Nanobody design against a flatworm SAM domain-containing protein

Target, a SAM domain-containing protein from Platyhelminthes (possibly one domain of it): MTAKKNRHVLNWTPEDVVKWLHKYASPVGAKYSELFETNRISGMCLRLMTDEWLLRLGVVNQNDRSALMSHIYRMRLKYDSSDLSDMLKNN

Starting nanobody, numbered sequentially along the chain: ELQLVESGGGLVQAGGSLTVSCAASGFISRYKVIGWSRQAPGKERELVAMIGRRGSTSYADTVEGRFTISRDNAKNTLYLQMNSLKPEDTAMYYCVAGRIGFAADELVLYEYWGQGTQVTVSG

The predicted pose of the binder on its target:
């Protein structure tokens, strides 16, 4: 998801999600990356992630859930903004 | 089918320690999310501790620093060591095992629960 590749989050594999957690959502992302990896959480799943689903995934600590959700919301805004830009170009 | 049996509950004084355990009838290593939940009288269930397949742990704020989750895959057993117990920790403690799946653009939870073991903290 770095600057060298314009890959949309909906196409991220579970491996891409783990890389994102370590690189852009750390330290909390690295702390919980095993849970995302072993449960095969893809970019599609990450796009749907909520506080409640993080809890069910095993992120029991509320502060850690809030930190993860902040990273996820920032990621969503990045790709939502890109989608809107593409839509305006097609008009 | 996975069966979970908790044990080790009891009465303990405030400030004391207690370990509860959960024996599983199937291979506990098959489950990707394993943890402890508790329910105090008149309250909703609260997930208090979790351990991942490769050992990552997470704790509710109310118990972090006091409780330690662990597991022994050879004995097929999950443990919760509870230290510095408070009256507020009084609850039925349940072992929970589960996995998460993704189907039809929805997250799906599969979970199994034990019967519970009572922990009562006096004083």
């Amino acid at each position: 998801m770095t600057a060298k590749k314009n890959r949309h989050v909906l196409n991220w594999t579970p491996e891409d999600v783990v890389k994102w957690l370590h690189k852009y959502a750390s330290p909390v992302g690295a702390k919980y990356s095993e849970l995302f990896e072993t449960n095969r959480i893809s970019g599609m799943c990450l796009r749907l992630m909520t506080d409640e689903w993080l809890l069910r995934l095993g992120v029991v600590n509320q502060n850690d859930r809030s930190a993860l959700m902040s990273h996820i919301y920032r990621m969503r805004l990045k790709y939502d903004s890109s989608d809107l830009s593409d839509m305006l170009k097609n008009n | 089918e996975l069966q979970l049996v908790e044990s080790g509950g009891g009465l303990v004084q405030a400030g004391g320690s207690l370990t509860v355990s959960c024996a599983a009838s199937g291979f506990i290593s098959r489950y990707k999310v394993i943890g402890w939940s508790r329910q105090a009288p008149g309250k909703e269930r609260e997930l208090v501790a979790m351990i991942g397949r490769r050992g990552s742990t997470s704790y509710a704020d109310t118990v972090e620093g006091r409780f330690t989750i662990s597991r022994d895959n050879a004995k097929n057993t999950l443990y919760l060591q509870m230290n510095s117990l408070k009256p507020e920790d009084t609850a039925m403690y349940y072992c929970v095992a589960g996995r998460i799946g993704f189907a039809a653009d929805e997250l799906v939870l599969y979970e199994y629960w034990g019967q519970g073991t009572q922990v009562t903290v006096s004083g």

All structures and binding outcomes here are computed predictions, not measurements.

Step 1. With S56->Y and S58->H in CDR2, the binder is predicted to fall far short of the starting design and has no reliable pose. The original S56 hydrogen-bonds to target E34, while S58 bonds to target Y32 and the backbone of V60 and N61. Rings probably crowd these close polar contacts, though the two changes are not separated.

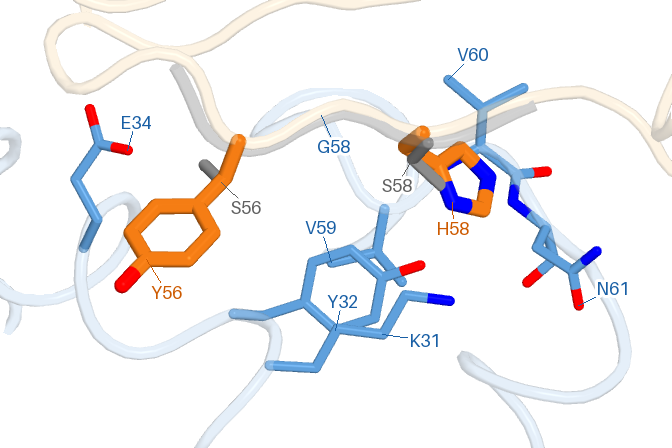
S56->Y and S58->H overlaid on the earlier pose, with old side chains gray, new ones orange and target residues, including Y32, E34 and V60, blue. Only one of the repeated predictions is pictured each time, with dashes for its possible hydrogen bonds; only those that persist from model to model count as bonds in the text.

Step 2. S58->R in CDR2 strongly disfavors predicted binding, and the model cannot place the binder with confidence. Serine nestles against target Y32, V59 and V60, where a long, charged arginine likely has no room.

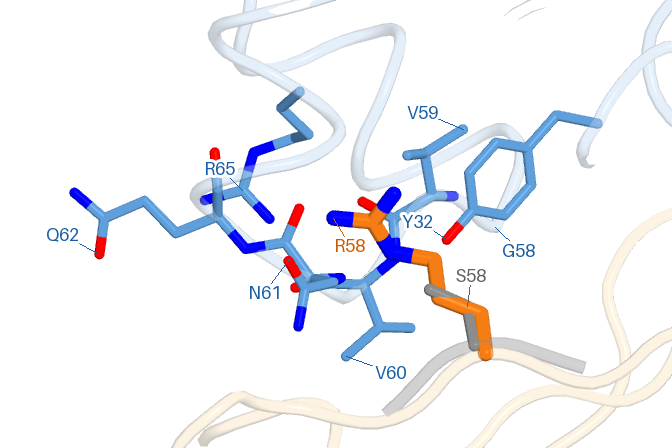
S58->R overlaid on the earlier pose, near target Y32, V60 and N61.

Step 3. For I100->Y with L107->I in CDR3, the binding prediction is weaker than for the working design. Tyrosine still meets target W53 and L57 but loses the backbone hydrogen bond to N39. Binder residue 107 leaves target C45, and binder F102 trades target M44 for W53, suggesting that the pair reseats the loop.

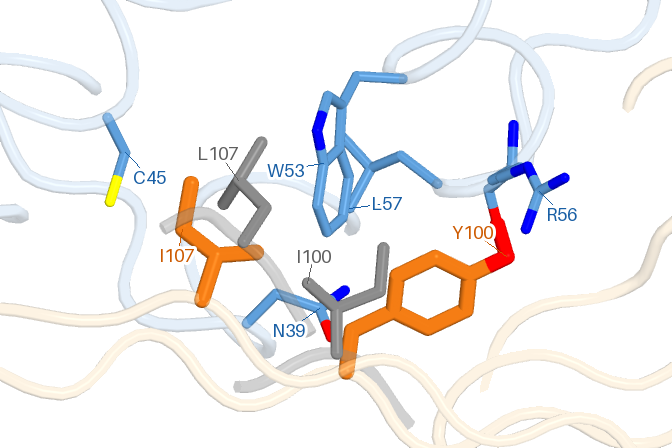
I100->Y and L107->I beside target N39, C45, W53 and L57.

Step 4. Introducing S56->R in CDR2 and L107->K in CDR3 is expected to lower binding sharply. No dependable pose emerges. Positive charges replace both a hydroxyl bonded to target E34 and a leucine resting on target C45 and W53, and either change could be responsible.

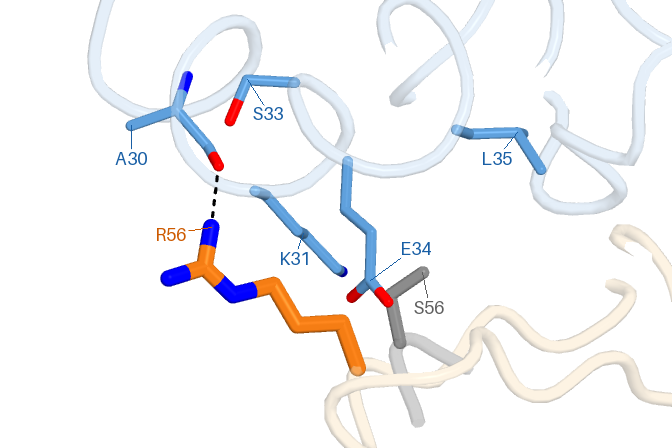
S56->R beside target K31, E34 and L35.

Step 5. Assessed with S58->W, the binder greatly underperforms the working design in the prediction. Its placement is uncertain, but the bulky indole probably cannot reproduce serine's hydrogen bonds to target Y32 and the nearby backbone.

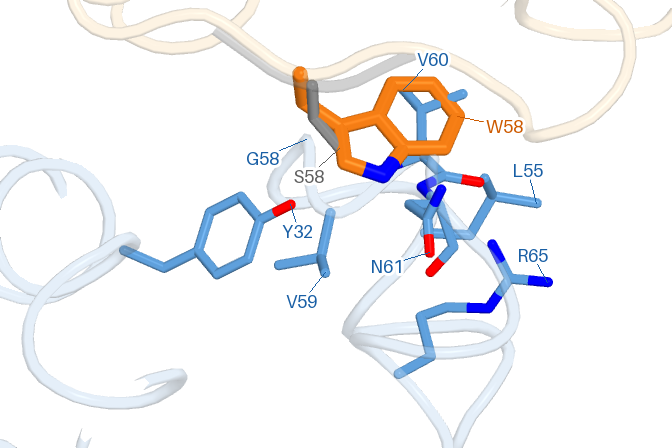
S58->W overlaid on the earlier pose, near target Y32, V59 and V60.

Step 6. All told, the S58->L variant is predicted to bind far more weakly, again without a trustworthy pose. Leucine adds bulk and has no hydroxyl to offer target Y32. Since arginine and tryptophan also fail alone, the site appears to need a small polar side chain.

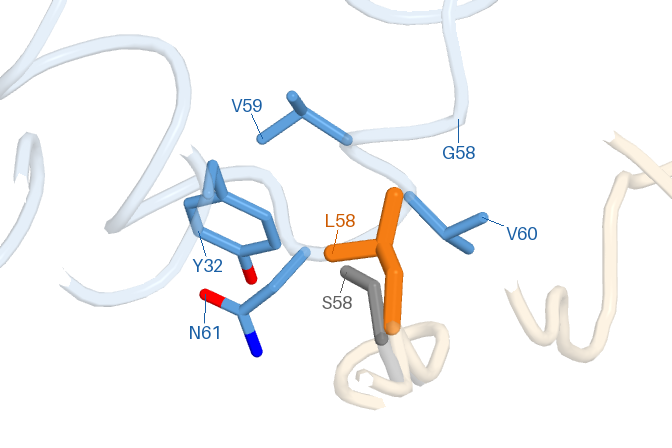
S58->L overlaid on the earlier pose, near target Y32, V60 and N61.

Step 7. With R30->S in CDR1 and R53->Y in CDR2, the binder is predicted to outbind the working design by a wide margin, and both changes carry forward. Binder residue 30 has no stable contact before or after, and residue 53 keeps its backbone hydrogen bond to target E34. Binder S56 gains some packing against E34, which hardly explains so large a gain. Shedding positive charge may help, but neither change is tested alone.

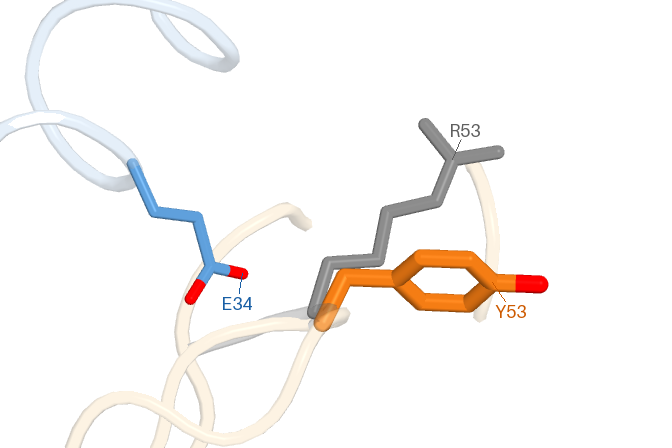
R53->Y beside target E34.

Step 8. I100->V in CDR3 has a roughly neutral influence on predicted binding and is not kept. Valine retains the backbone hydrogen bond to target N39 and the packing against W53, R56 and L57, so isoleucine's extra carbon seems dispensable.

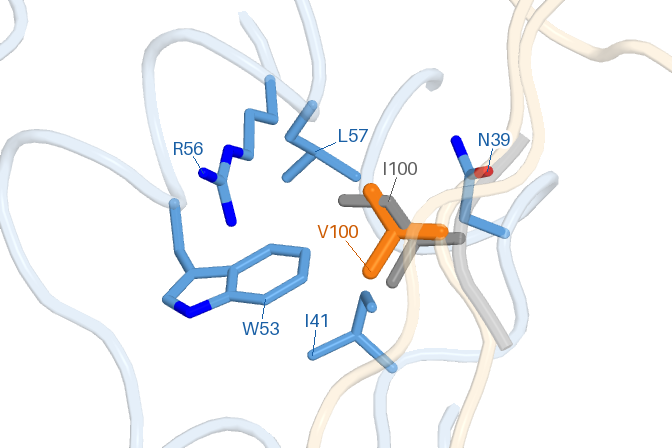
I100->V beside target N39, W53, R56 and L57.

Step 9. For Y31->A in CDR1, the binding prediction is essentially unchanged, and the working design keeps its tyrosine. Neither side chain consistently reaches the target, which is probably why removing the ring matters little.

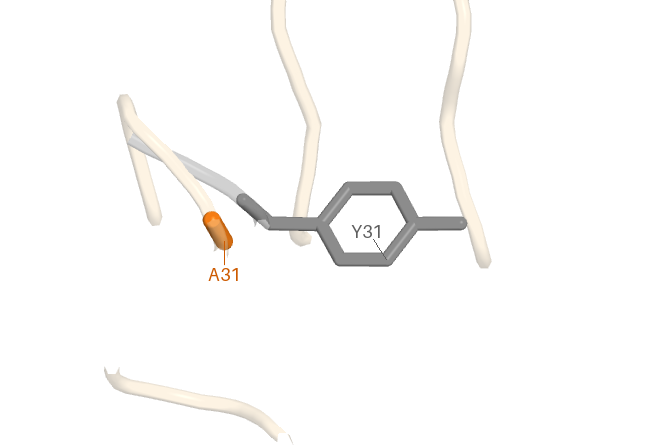
Y31->A, with no target residue near enough to show.

Step 10. Introducing S56->T in CDR2 is expected to raise binding, and the change joins the working design. Threonine preserves the backbone and side-chain hydrogen bonds to target E34 and now also leans against Y32 and L35. Its extra methyl group plausibly fills a little space along the target helix without sacrificing the hydroxyl.

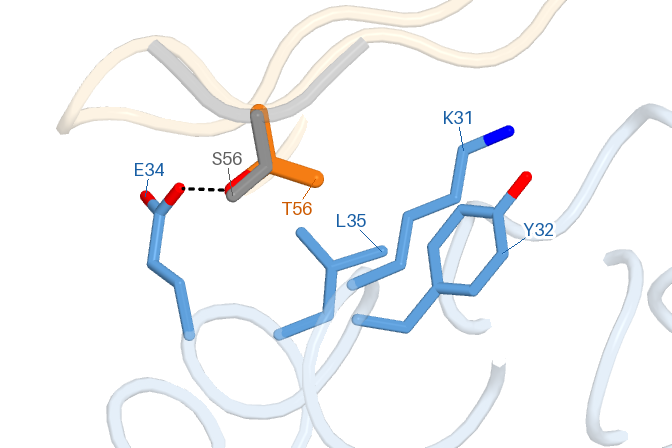
S56->T beside target Y32, E34 and L35.

Step 11. Assessed with I100->T and F102->I in CDR3, the binder is predicted to underperform the working design. Threonine hydrogen-bonds to target N39 but gives up W53, R56 and L57. Isoleucine at 102 makes no lasting contact, whereas phenylalanine covers target M44, C45 and L48. Lost nonpolar packing at either position could account for the decline.

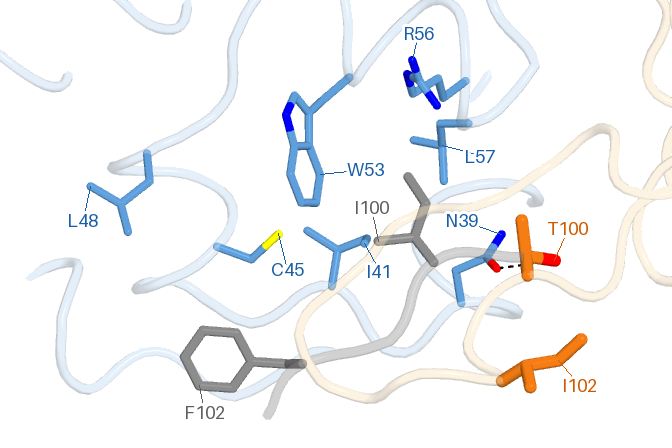
I100->T and F102->I beside target N39, C45, L48 and W53.

Step 12. Overall, the variant with T57->A and I100->V binds about as well as the working design in the model, and neither change is kept. Binder residue 57 in CDR2 only grazes target K31 and Y32 as threonine, and Y32 as alanine. Valine again preserves isoleucine's contacts.

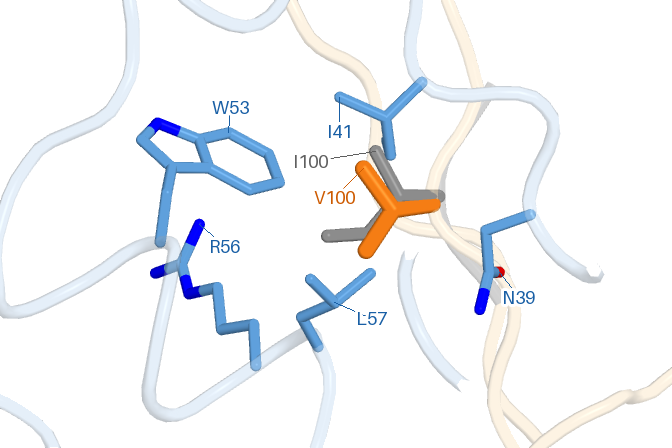
I100->V near target N39, I41, W53 and L57.

Step 13. With Y31->A and I100->V in place, the binder is predicted to match the working design, which stays as it is. Binder residue 31 still does not engage the target, and residue 100 holds the same partners. The changes appear as neutral together as apart.

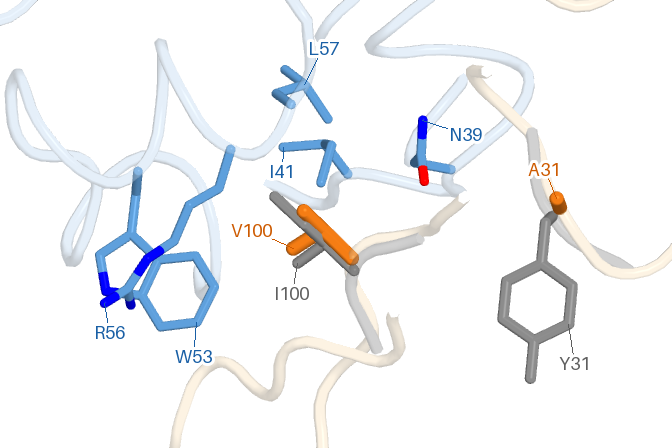
Y31->A and I100->V, shown with target N39, W53 and L57.

Step 14. Combining T57->A with L109->D in CDR3 disfavors predicted binding. Leucine lies against target W53 and R56, while aspartate forms a salt bridge with R56 but leaves W53. Binder I100 also loses target W53 and its bond to N39, and binder F102 loses target M44. Since T57->A is tolerated in step 12, aspartate is the likelier cause, its charge pair apparently a poor trade for hydrophobic packing.

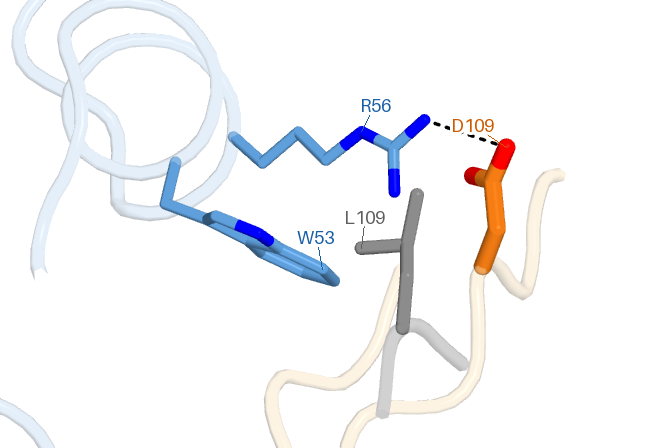
L109->D beside target W53 and R56.

Step 15. For T56->V with L107->R, predicted binding is greatly weakened. Valine keeps threonine's packing and backbone bond but lacks the hydroxyl that bonds to target E34. Arginine abandons leucine's contacts with target C45, L48 and W53, and binder I100 loses W53 and its bond to target N39. Binder K32 swaps packing on target T38 for a hydrogen bond, and binder E111 gains a salt bridge to target R56, evidently without compensating. Either change may contribute.

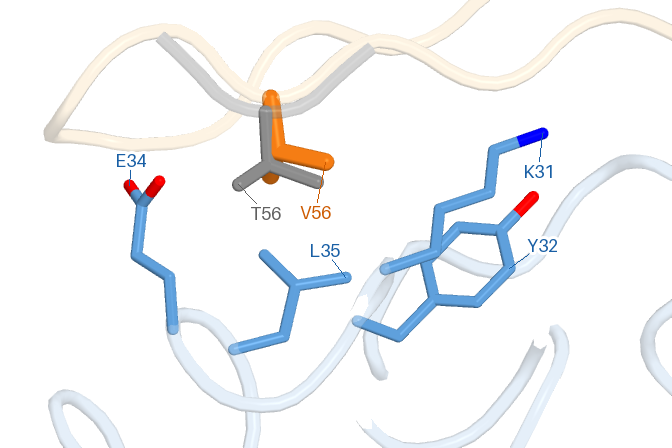
T56->V beside target Y32, E34 and L35.

Step 16. Introducing G98->K in CDR3 is expected to leave binding about the same, so glycine stays. Lysine reaches target R56, where glycine has no regular contact, but the like charges may offset any benefit.

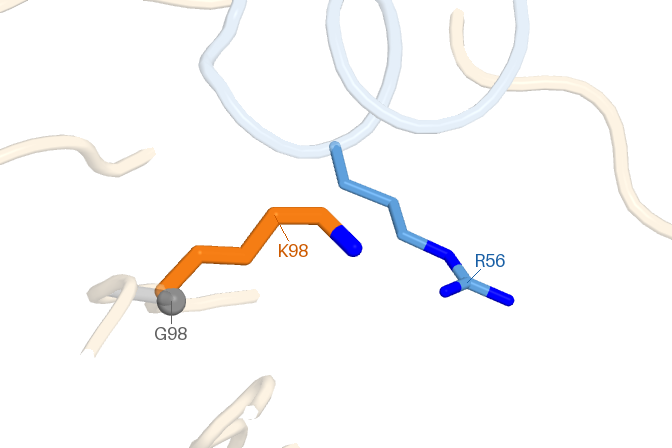
G98->K beside target R56.

Step 17. Assessed with L107->V and E111->Q in CDR3, the binder falls behind the working design in predicted binding. The shorter valine keeps target C45 and W53 but misses L48, and glutamine loses glutamate's faint contact with target R56. Binder I100 also loses its bond to target N39, and binder L109 slips off target W53. The loop seems to loosen, though neither change is isolated.

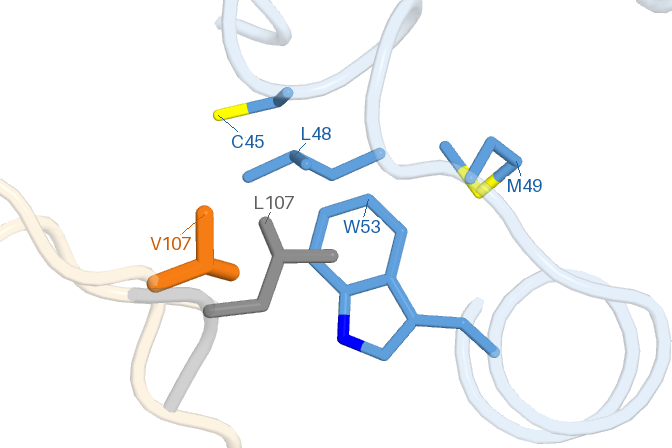
L107->V beside target C45, L48, M49 and W53.

Step 18. All told, the I100->V variant is predicted to bind much like the working design, and isoleucine stays. As in step 8, the contacts with target N39, W53, R56 and L57 persist.

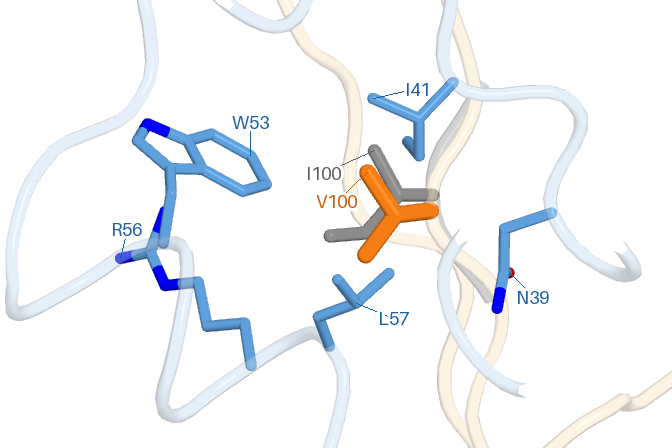
I100->V among target N39, I41, W53, R56 and L57.

The best design carries R30->S, R53->Y and S56->T. Its interface is modelled with confidence, and it is predicted to bind far better than the start.

Final sequence: ELQLVESGGGLVQAGGSLTVSCAASGFISSYKVIGWSRQAPGKERELVAMIGYRGTTSYADTVEGRFTISRDNAKNTLYLQMNSLKPEDTAMYYCVAGRIGFAADELVLYEYWGQGTQVTVSG

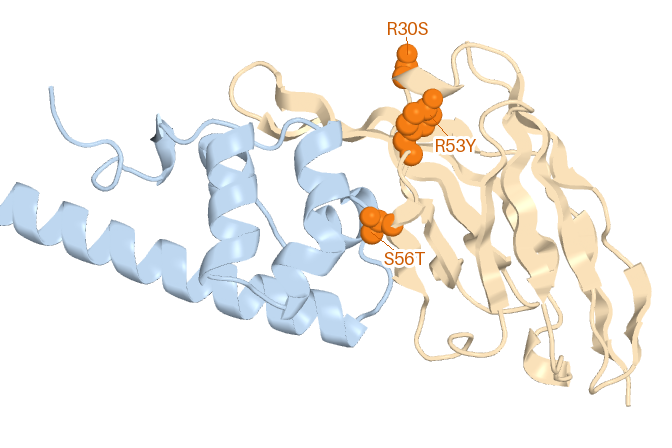
The final complex, with the target pale blue, the binder pale orange and the side chains changed from the start as orange spheres.

Against this target, the predictions favor small hydroxyl side chains in CDR2. Binder position 58 favors serine, bonded to target Y32 and the V60 and N61 backbone, and every larger replacement tried fares far worse. Position 56 favors threonine, which combines hydrogen bonding to target E34 with extra packing. Binder S30 and Y53 are favored as a pair over arginines, for reasons the contacts leave open.

In CDR3, the predictions favor hydrophobic side chains over target M44, C45, L48, W53 and L57: isoleucine or valine at binder position 100, phenylalanine at 102, and leucine at 107 and 109. They argue against polar or charged replacements here, even one that gains a salt bridge, although that evidence comes from paired changes. Binder positions 31, 57 and 98 tolerate the changes tried but offer no predicted gain.